# Tuning a nanobody against dynein light chain roadblock-type 2

A tyrosine, set between a glycine and a proline in a loop, is the landmark of this site on dynein light chain roadblock-type 2. Beside it lies a helical surface that mixes hydrophobic and charged side chains.

Target sequence: MANKTIREQREYIEECIRLIMQKKDVSDALVIDLNGYPMKSTMSDELTLRHIGLYGQVIDKARFMLTQLDPNDEITFMRIRSKNHEVIITPDDKCIFLVIQNPRSEDRL

Starting nanobody: QVQLQESGGGLVQPGGSLRLSCAASGSTSSINFMGWYRQPPGKQREWVATIFSDGRLLYADSVKGRFAISRDNAKNTVYLQMNDLKPEDTAVYYCNAQVGFRSSWGQGTQVTVSS

Here is the predicted structure of the unmutated complex.
């Protein structure tokens, strides 16, 4: 039934976030659907909307670039590393995971 | 592409009210959410309120209880009813729409609250 499928999707996303948040130096996680709707977030509403608006544009431009260069290609993984943060963007079947890491130990790279 | 046009800004005394409108045009069928931001003089733009396509409403703490966001789906227009206005509400108010992963912005409308 349709409600069972939606429940199974929600449970999967919640378990994924639980596991992600156990990893070292992860500060936050956000899951958005393929239309940019926030499905689950560990951040405040304001930060969630800000991340969707800003990183959504990065994702959109990256996908546009691939479509223009090779329409049979797709993004499987993006990593944006800045001085103070690392953001990992991983498309999944029906959603996109955005994971924010705050380095707090050795910075060999 | 979505184009946004704000209106309804102006000069108002403290305690007064204004209603802002944001009309969306163009490829509006896929708008996921719309909202309002404001940029006070000399400060960075800050989030005010958001309305999602499913009707969920979100507000910044600084405006809860005083501002109300609403939508007329037939007109593709979002409103911001601002009550009990204070001098710190003075800002340029910008409308925002999220269509997929693309964010669109209006030109802004000035709201000035002065005693």
């Amino acid at each position: 039934m349709a409600n069972k499928t939606i429940r199974e999707q929600r449970e999967y996303i919640e378990e994924c976030i639980r596991l992600i948040m156990q990893k070292k130096d992860v500060s936050d996680a956000l899951v958005i659907d393929l239309n940019g709707y926030p499905m689950k977030s560990t951040m405040s509403d304001e930060l969630t909307l800000r991340h969707i608006g800003l990183y959504g544009q990065v994702i959109d431009k990256a996908r546009f670039m691939l479509t223009q260069l090779d329409p049979n290609d797709e993004i499987t993984f993006m990593r944006i590393r800045s001085k103070n943060h690392e953001v990992i963007i991983t498309p999944d079947d029906k959603c996109i995971f955005l994971v924010i890491q705050n380095p707090r130990s050795e910075d060999r790279l | 592409q979505v184009q946004l046009q704000e209106s309804g800004g102006g000069l108002v005394q403290p305690g007064g009210s204004l209603r802002l409108s944001c009309a969306a045009s163009g490829s509006t069928s896929s708008i996921n959410f719309m909202g309002w931001y404001r940029q006070p003089p000399g400060k960075q733009r800050e989030w005010v309120a958001t309305i999602f396509s499913d009707g969920r409403l979100l507000y910044a703490d600084s405006v809860k209880g005083r501002f109300a966001i609403s939508r007329d789906n037939a007109k593709n227009t979002v409103y911001l009813q601002m009550n009990d206005l204070k001098p710190e509400d003075t800002a340029v108010y910008y409308c925002n729409a999220q269509v997929g992963f693309r964010s669109s912005w209006g030109q802004g409308t000035q709201v000035t609250v002065s005693s």

Every structure and binding effect described here is computed, and none is measured. Residues are numbered sequentially along each chain, not by an antibody scheme. All mutations are in the nanobody, whose binding loops are CDR1, CDR2 and CDR3. Each variant is compared with its parent, the best design up to that point.

## 1. N32Y

Q: N32 in CDR1 hydrogen-bonds to the backbone of target N35 and G36 and rests against Y37. What does tyrosine do here?

A: It is predicted to weaken binding greatly, and the parent stays. The variant has no reliable placement on the target. A bulky ring probably cannot reproduce the short amide's bonds to the loop.

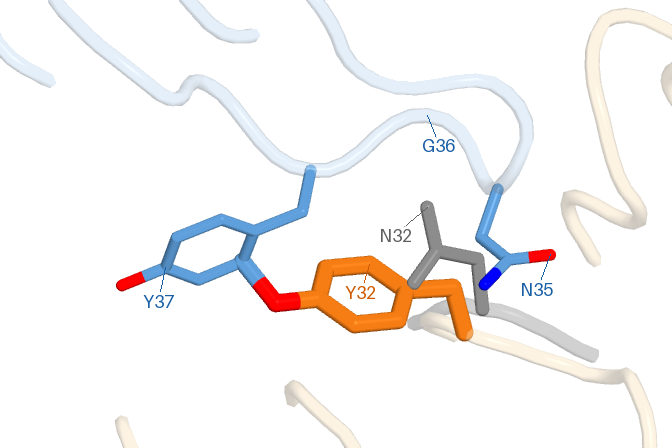
N32Y near target N35, G36 and Y37, with the old side chain gray, the new one orange and target residues blue. Throughout, dashed lines are the polar contacts of just the one model drawn; the text counts only contacts that most of the models share.

## 2. F52Y/F101I

Q: F52 in CDR2 touches target Y37, P38 and L49. F101 in CDR3 nestles among target I32, L34, G36, G56, I59 and I96, with a backbone-to-backbone hydrogen bond to Q57. How does this pair fare?

A: The modelled interaction gets much weaker, and neither mutation is kept. No dependable complex emerges. Isoleucine may fill the hydrophobic patch poorly, though the added hydroxyl at 52 could also be responsible.

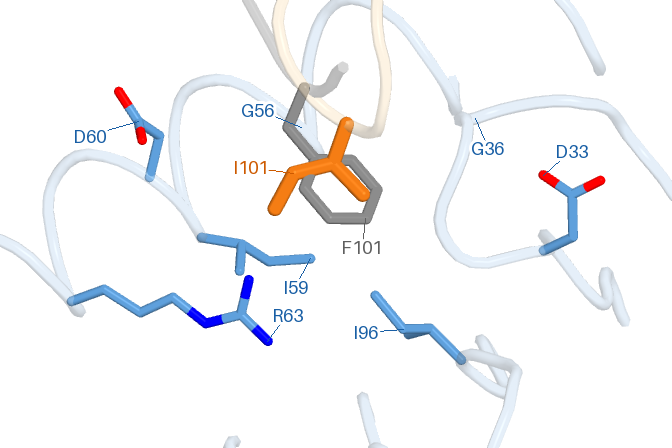
F101I with target G36, G56, I59 and I96.

## 3. R56N

Q: R56 in CDR2 makes no lasting contact with the target. Does replacing it with a shorter, neutral asparagine matter?

A: The variant is predicted to bind far worse, so arginine stays. Its position on the target is uncertain, and the parent's contacts do not explain the loss.

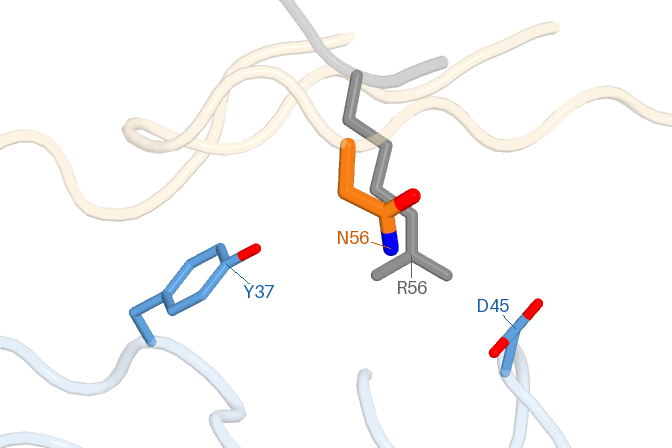
R56N with target Y37 and D45.

## 4. F33R/F101Y

Q: F33 in CDR1 leans on target L49 and I52, while nanobody F101 occupies the hydrophobic patch. What happens when both become more polar?

A: The pair is predicted to diminish binding and is dropped. R33 touches target L49 and hydrogen-bonds to the G36 backbone. Y101 bonds to the backbone of target D33 and contacts I32, G36, I52, G56 and D60, but not L34, I59 or I96.

Nanobody S53 and R56 gain hydrogen bonds to target Y37 and the P38 backbone, respectively. Meanwhile, D54 loses its bond to target Y37, and R102 its salt bridge to target D60. The gains apparently fail to repay the losses.

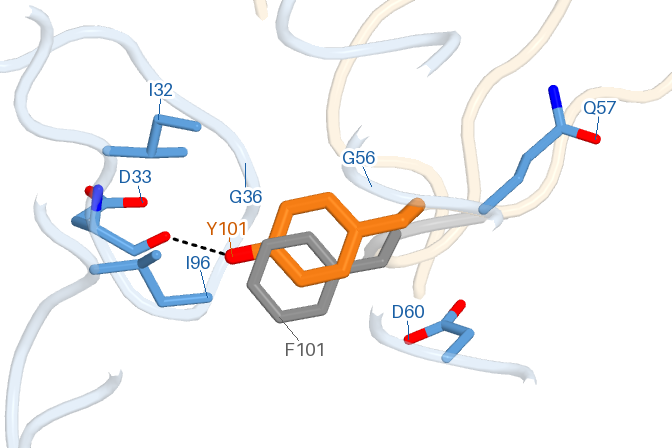
F101Y among target I32, D33, G36, G56 and D60.

## 5. N32L/F33N

Q: In CDR1, N32 bonds to the target loop's backbone and F33 meets target L49 and I52. What if the polar position turns hydrophobic and its neighbor turns polar?

A: This exchange is predicted to weaken binding severely, leaving the parent in place. No trustworthy arrangement is found. Leucine's side chain cannot hydrogen-bond and asparagine offers little nonpolar surface, so either could be at fault.

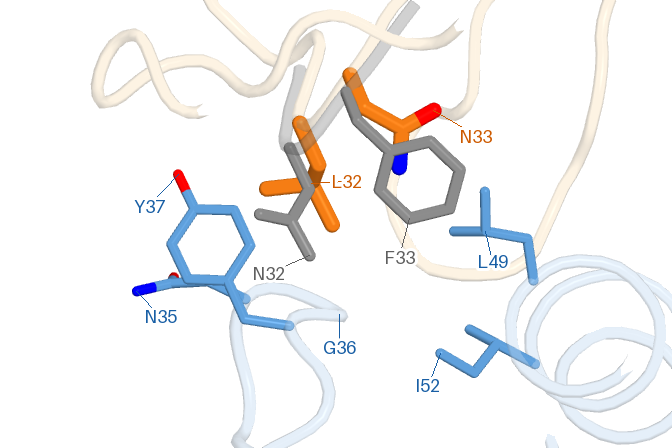
N32L/F33N with target N35, G36, Y37, L49 and I52.

## 6. T50K/Q98L

Q: T50 in CDR2 sits against target L49, and Q98 in CDR3 only grazes target I52 and G53. How do lysine and leucine compare?

A: The modelled interaction gets far weaker, and both are discarded. The new contacts cannot be read reliably. A long, charged lysine may suit target L49 poorly, but its effect is not separated from that of Q98L.

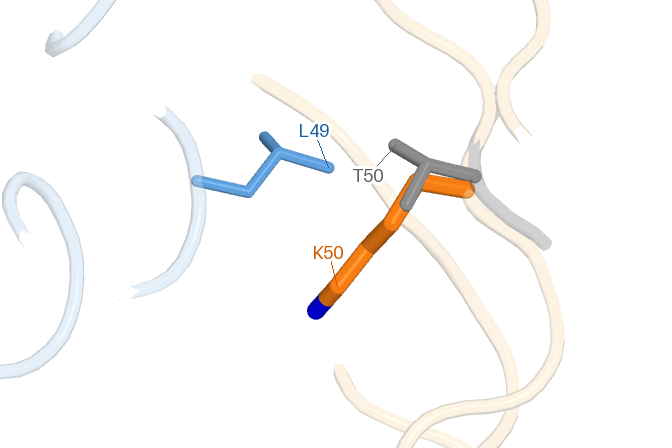
T50K beside target L49.

## 7. T50A/D54S

Q: T50 touches target L49, while D54, also in CDR2, lies against target Y37 and hydrogen-bonds to it. What comes of shortening both?

A: Trimming them is predicted to diminish binding sharply, so the parent stands. The complex is poorly defined. The smaller side chains may simply fall short of their partners.

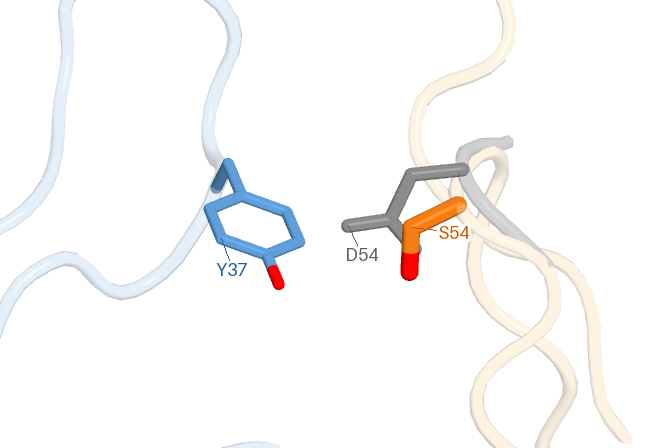
D54S beside target Y37.

## 8. F101Y

Q: The ring of F101 contacts target I32, L34, I59 and I96, among others. What does adding a hydroxyl do on its own?

A: The variant is predicted to bind much worse and is set aside, with no convincing placement. Burying a hydroxyl among hydrophobic groups is plausibly costly. The loss is milder alongside F33R in variant 4, which suggests that context matters.

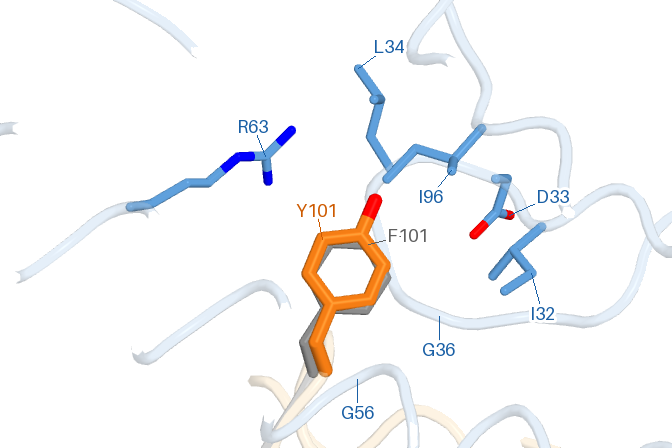
F101Y with target I32, D33, L34 and I96.

## 9. F101D

Q: F101 lies over target G36 and G56, surrounded by nonpolar side chains. How does aspartate fare there?

A: The modelled interaction gets drastically weaker, and phenylalanine remains. The binding geometry is unresolved. Aspartate probably sacrifices the ring's packing while bringing negative charge near target D60.

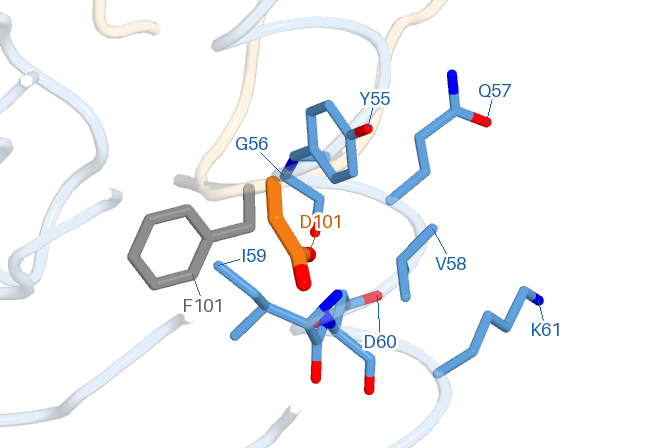
F101D, laid onto the parent's pose, with target G56, Q57, I59 and D60.

## 10. L58F/G100M

Q: L58 in CDR2 contacts target D45, and G100 in CDR3 just brushes target N35 and G36. What is the effect of enlarging both?

A: Together they are predicted to weaken binding greatly, and neither is retained. No clear binding mode appears. Crowding at either position is possible, but the cause is unsettled.

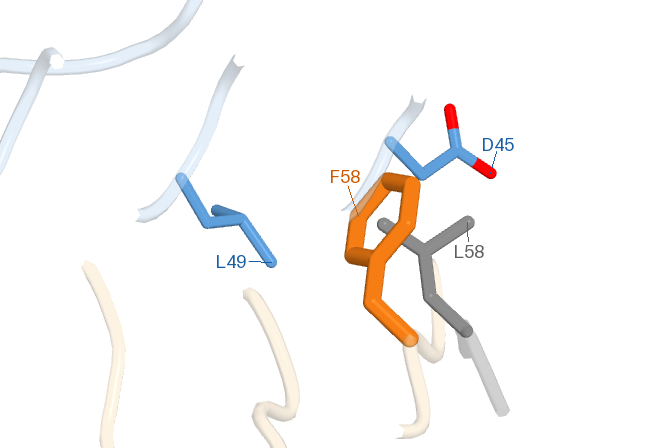
L58F near target D45 and L49.

## 11. R56H

Q: Nanobody R56 has no steady partner on the target. What happens with histidine, a compact and mostly neutral ring?

A: Histidine is predicted to diminish binding steeply and is rejected. The variant cannot be placed with confidence. As with R56N on this parent, direct contacts offer no explanation.

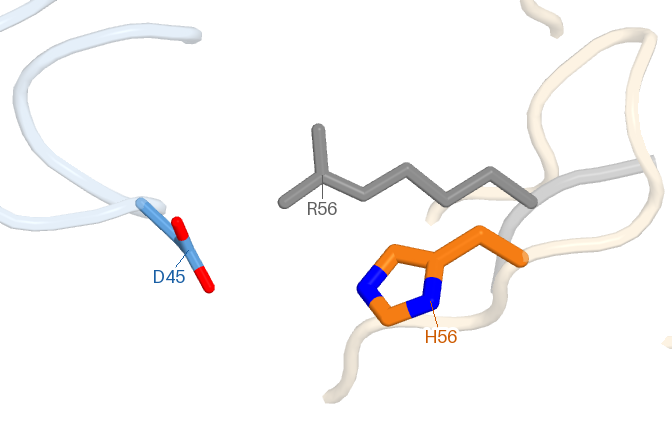
R56H with target D45.

## 12. F101N

Q: F101 reaches the patch formed by target I32, L34, I59 and I96. What does a small, neutral amide do in its place?

A: This variant is predicted to bind far worse, so the parent is unchanged. Its contacts are uncertain. Since asparagine and aspartate both fare badly, loss of the hydrophobic ring is a likelier explanation than charge alone.

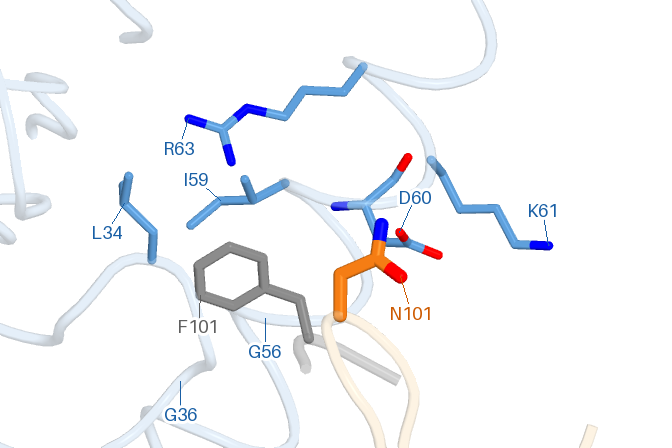
F101N, overlaid on the parent's pose, with target L34, G36, G56 and I59.

## 13. G100S/S103N

Q: In CDR3, G100 skims target N35 and G36, and S103 lightly meets target G53. How do two modestly larger polar residues fare?

A: The modelled interaction gets much weaker, and the pair is dropped. No credible complex results, and such faint original contacts do not reveal why.

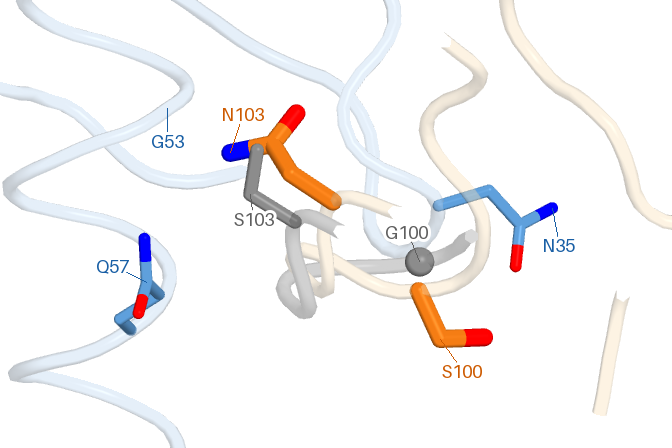
G100S/S103N with target N35, G53 and Q57.

## 14. F52L/G100R

Q: F52 lies against target Y37, P38 and L49, whereas G100 hardly reaches target N35 and G36. What follows from shrinking the first and giving the second a long, basic side chain?

A: The combination is predicted to strengthen binding and becomes the parent. L52 retains contact only with target Y37. R100 hydrogen-bonds to the backbone of target L34 and forms a salt bridge with D60, although it also approaches the target's positively charged R63.

Nanobody R56 gains a bond to the target P38 backbone. F101 leaves target L34, I59 and I96, picks up I52, and makes a new hydrogen bond from its backbone to Q57. The polar links of R100 plausibly outweigh the repulsion and lost packing, but neither mutation is tested alone.

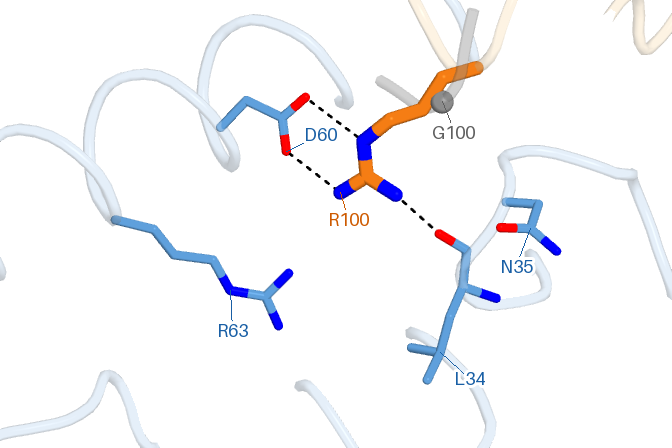
G100R with target L34, N35, D60 and R63.

## 15. F33N/R100L

Q: In this parent, F33 touches target L49, and R100 links the target's L34 backbone and D60 while lying near R63. What do asparagine and leucine bring?

A: They are predicted to weaken binding heavily, and the parent is retained. No reliable structure of the complex emerges. Leucine cannot make arginine's polar links and asparagine lacks the ring, so both may contribute.

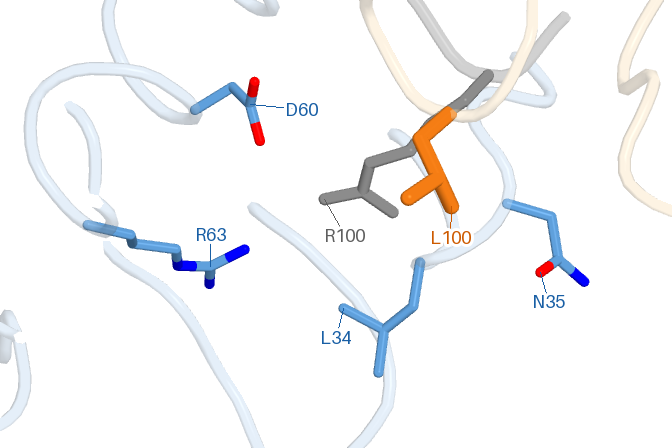
R100L with target L34, N35, D60 and R63.

## 16. T50V/R100N

Q: T50 rests on target L49, and R100 pairs with target D60. What if the former swaps its hydroxyl for a methyl and the latter becomes an amide?

A: The resulting nanobody is predicted to bind much worse and is not kept. Its placement is doubtful. Asparagine cannot form the salt bridge, which is a likely cost, though the threonine hydroxyl may matter too.

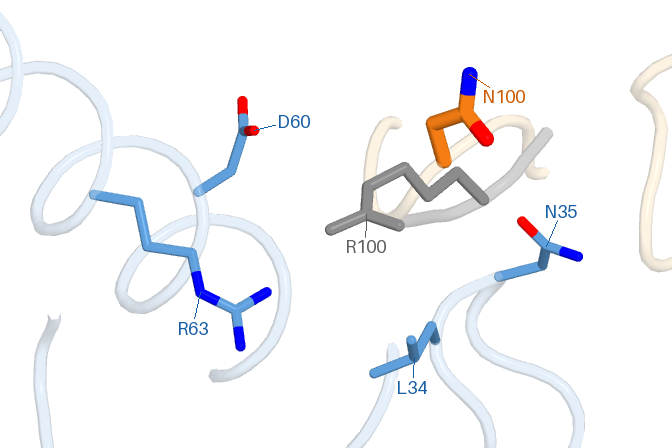
R100N with target L34, N35, D60 and R63.

## 17. F33W

Q: F33 in CDR1 contacts target L49. How does the larger ring system of tryptophan compare?

A: Tryptophan is predicted to boost binding, and this variant becomes the parent. W33 touches target P38 and I52 as well as L49. Framework W47 loses contact with target L49, and F101 no longer leans on target Q57. The broader ring probably more than compensates by spanning the target's loop and helix.

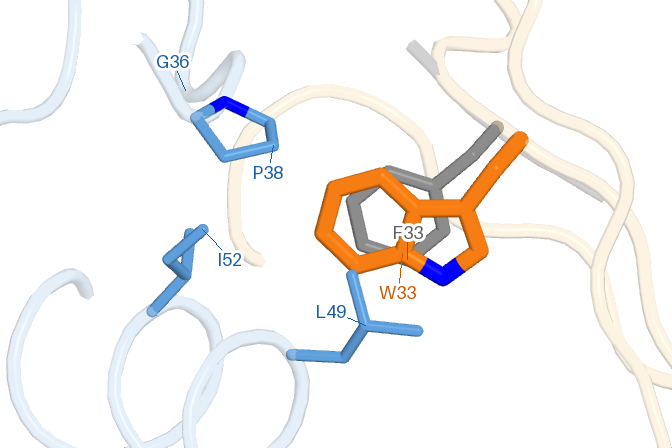
F33W among target G36, P38, L49 and I52.

## 18. R56N

Q: R56 now hydrogen-bonds to the backbone of target P38. What does asparagine do in this setting?

A: Predicted binding is essentially unchanged, and the parent stays. N56 has no lasting target contact, so the bond appears dispensable here. The same mutation is very costly in variant 3; perhaps the mutations adopted since then make the interface more tolerant.

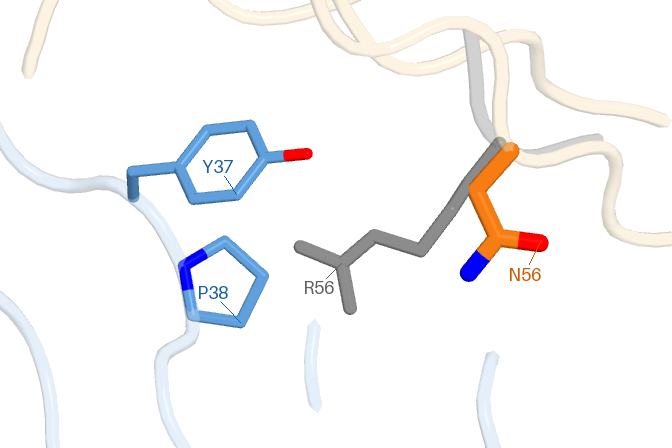
R56N with target Y37 and P38.

## The best design

The best design carries F33W/F52L/G100R. It is predicted to bind far better than the starting nanobody, with moderate confidence in the modelled interface.

Final sequence: QVQLQESGGGLVQPGGSLRLSCAASGSTSSINWMGWYRQPPGKQREWVATILSDGRLLYADSVKGRFAISRDNAKNTVYLQMNDLKPEDTAVYYCNAQVRFRSSWGQGTQVTVSS

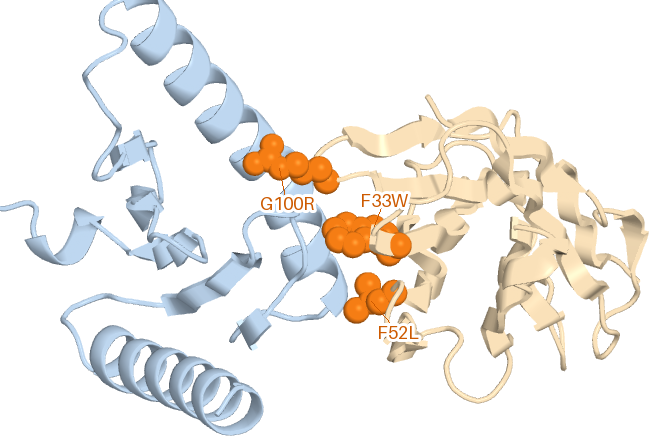
The whole final complex, with the target pale blue, the nanobody pale orange and the F33W/F52L/G100R side chains as orange spheres.

## What this target wants

The predictions favor large aromatic side chains at two nanobody positions. Tryptophan at 33 spans target P38, L49 and I52, and is the only mutation predicted to help on its own. Phenylalanine at 101 lies against target G36, I52, G56 and D60. Beside it, the favored residue at 100 is arginine, which reaches target D60 and the L34 backbone, although its predicted benefit is seen only together with leucine at 52.

Around target Y37, the models favor a mix of packing and hydrogen bonds. Nanobody N32, L52 and D54 all touch that tyrosine, with D54 also bonding to it and N32 to the target N35 backbone. Along the helix, nanobody W47, T50 and L58 meet target E46, L49 and D45, respectively.

The predictions argue against smaller or more polar residues at 101 and against tyrosine at 32. On the less direct evidence of paired mutations, they also disfavor asparagine at 33, replacing T50, and giving up R100. Position 56 calls for caution: it tolerates asparagine in the final design but not in the starting one, so visible contacts alone are a poor guide to which residues can be changed.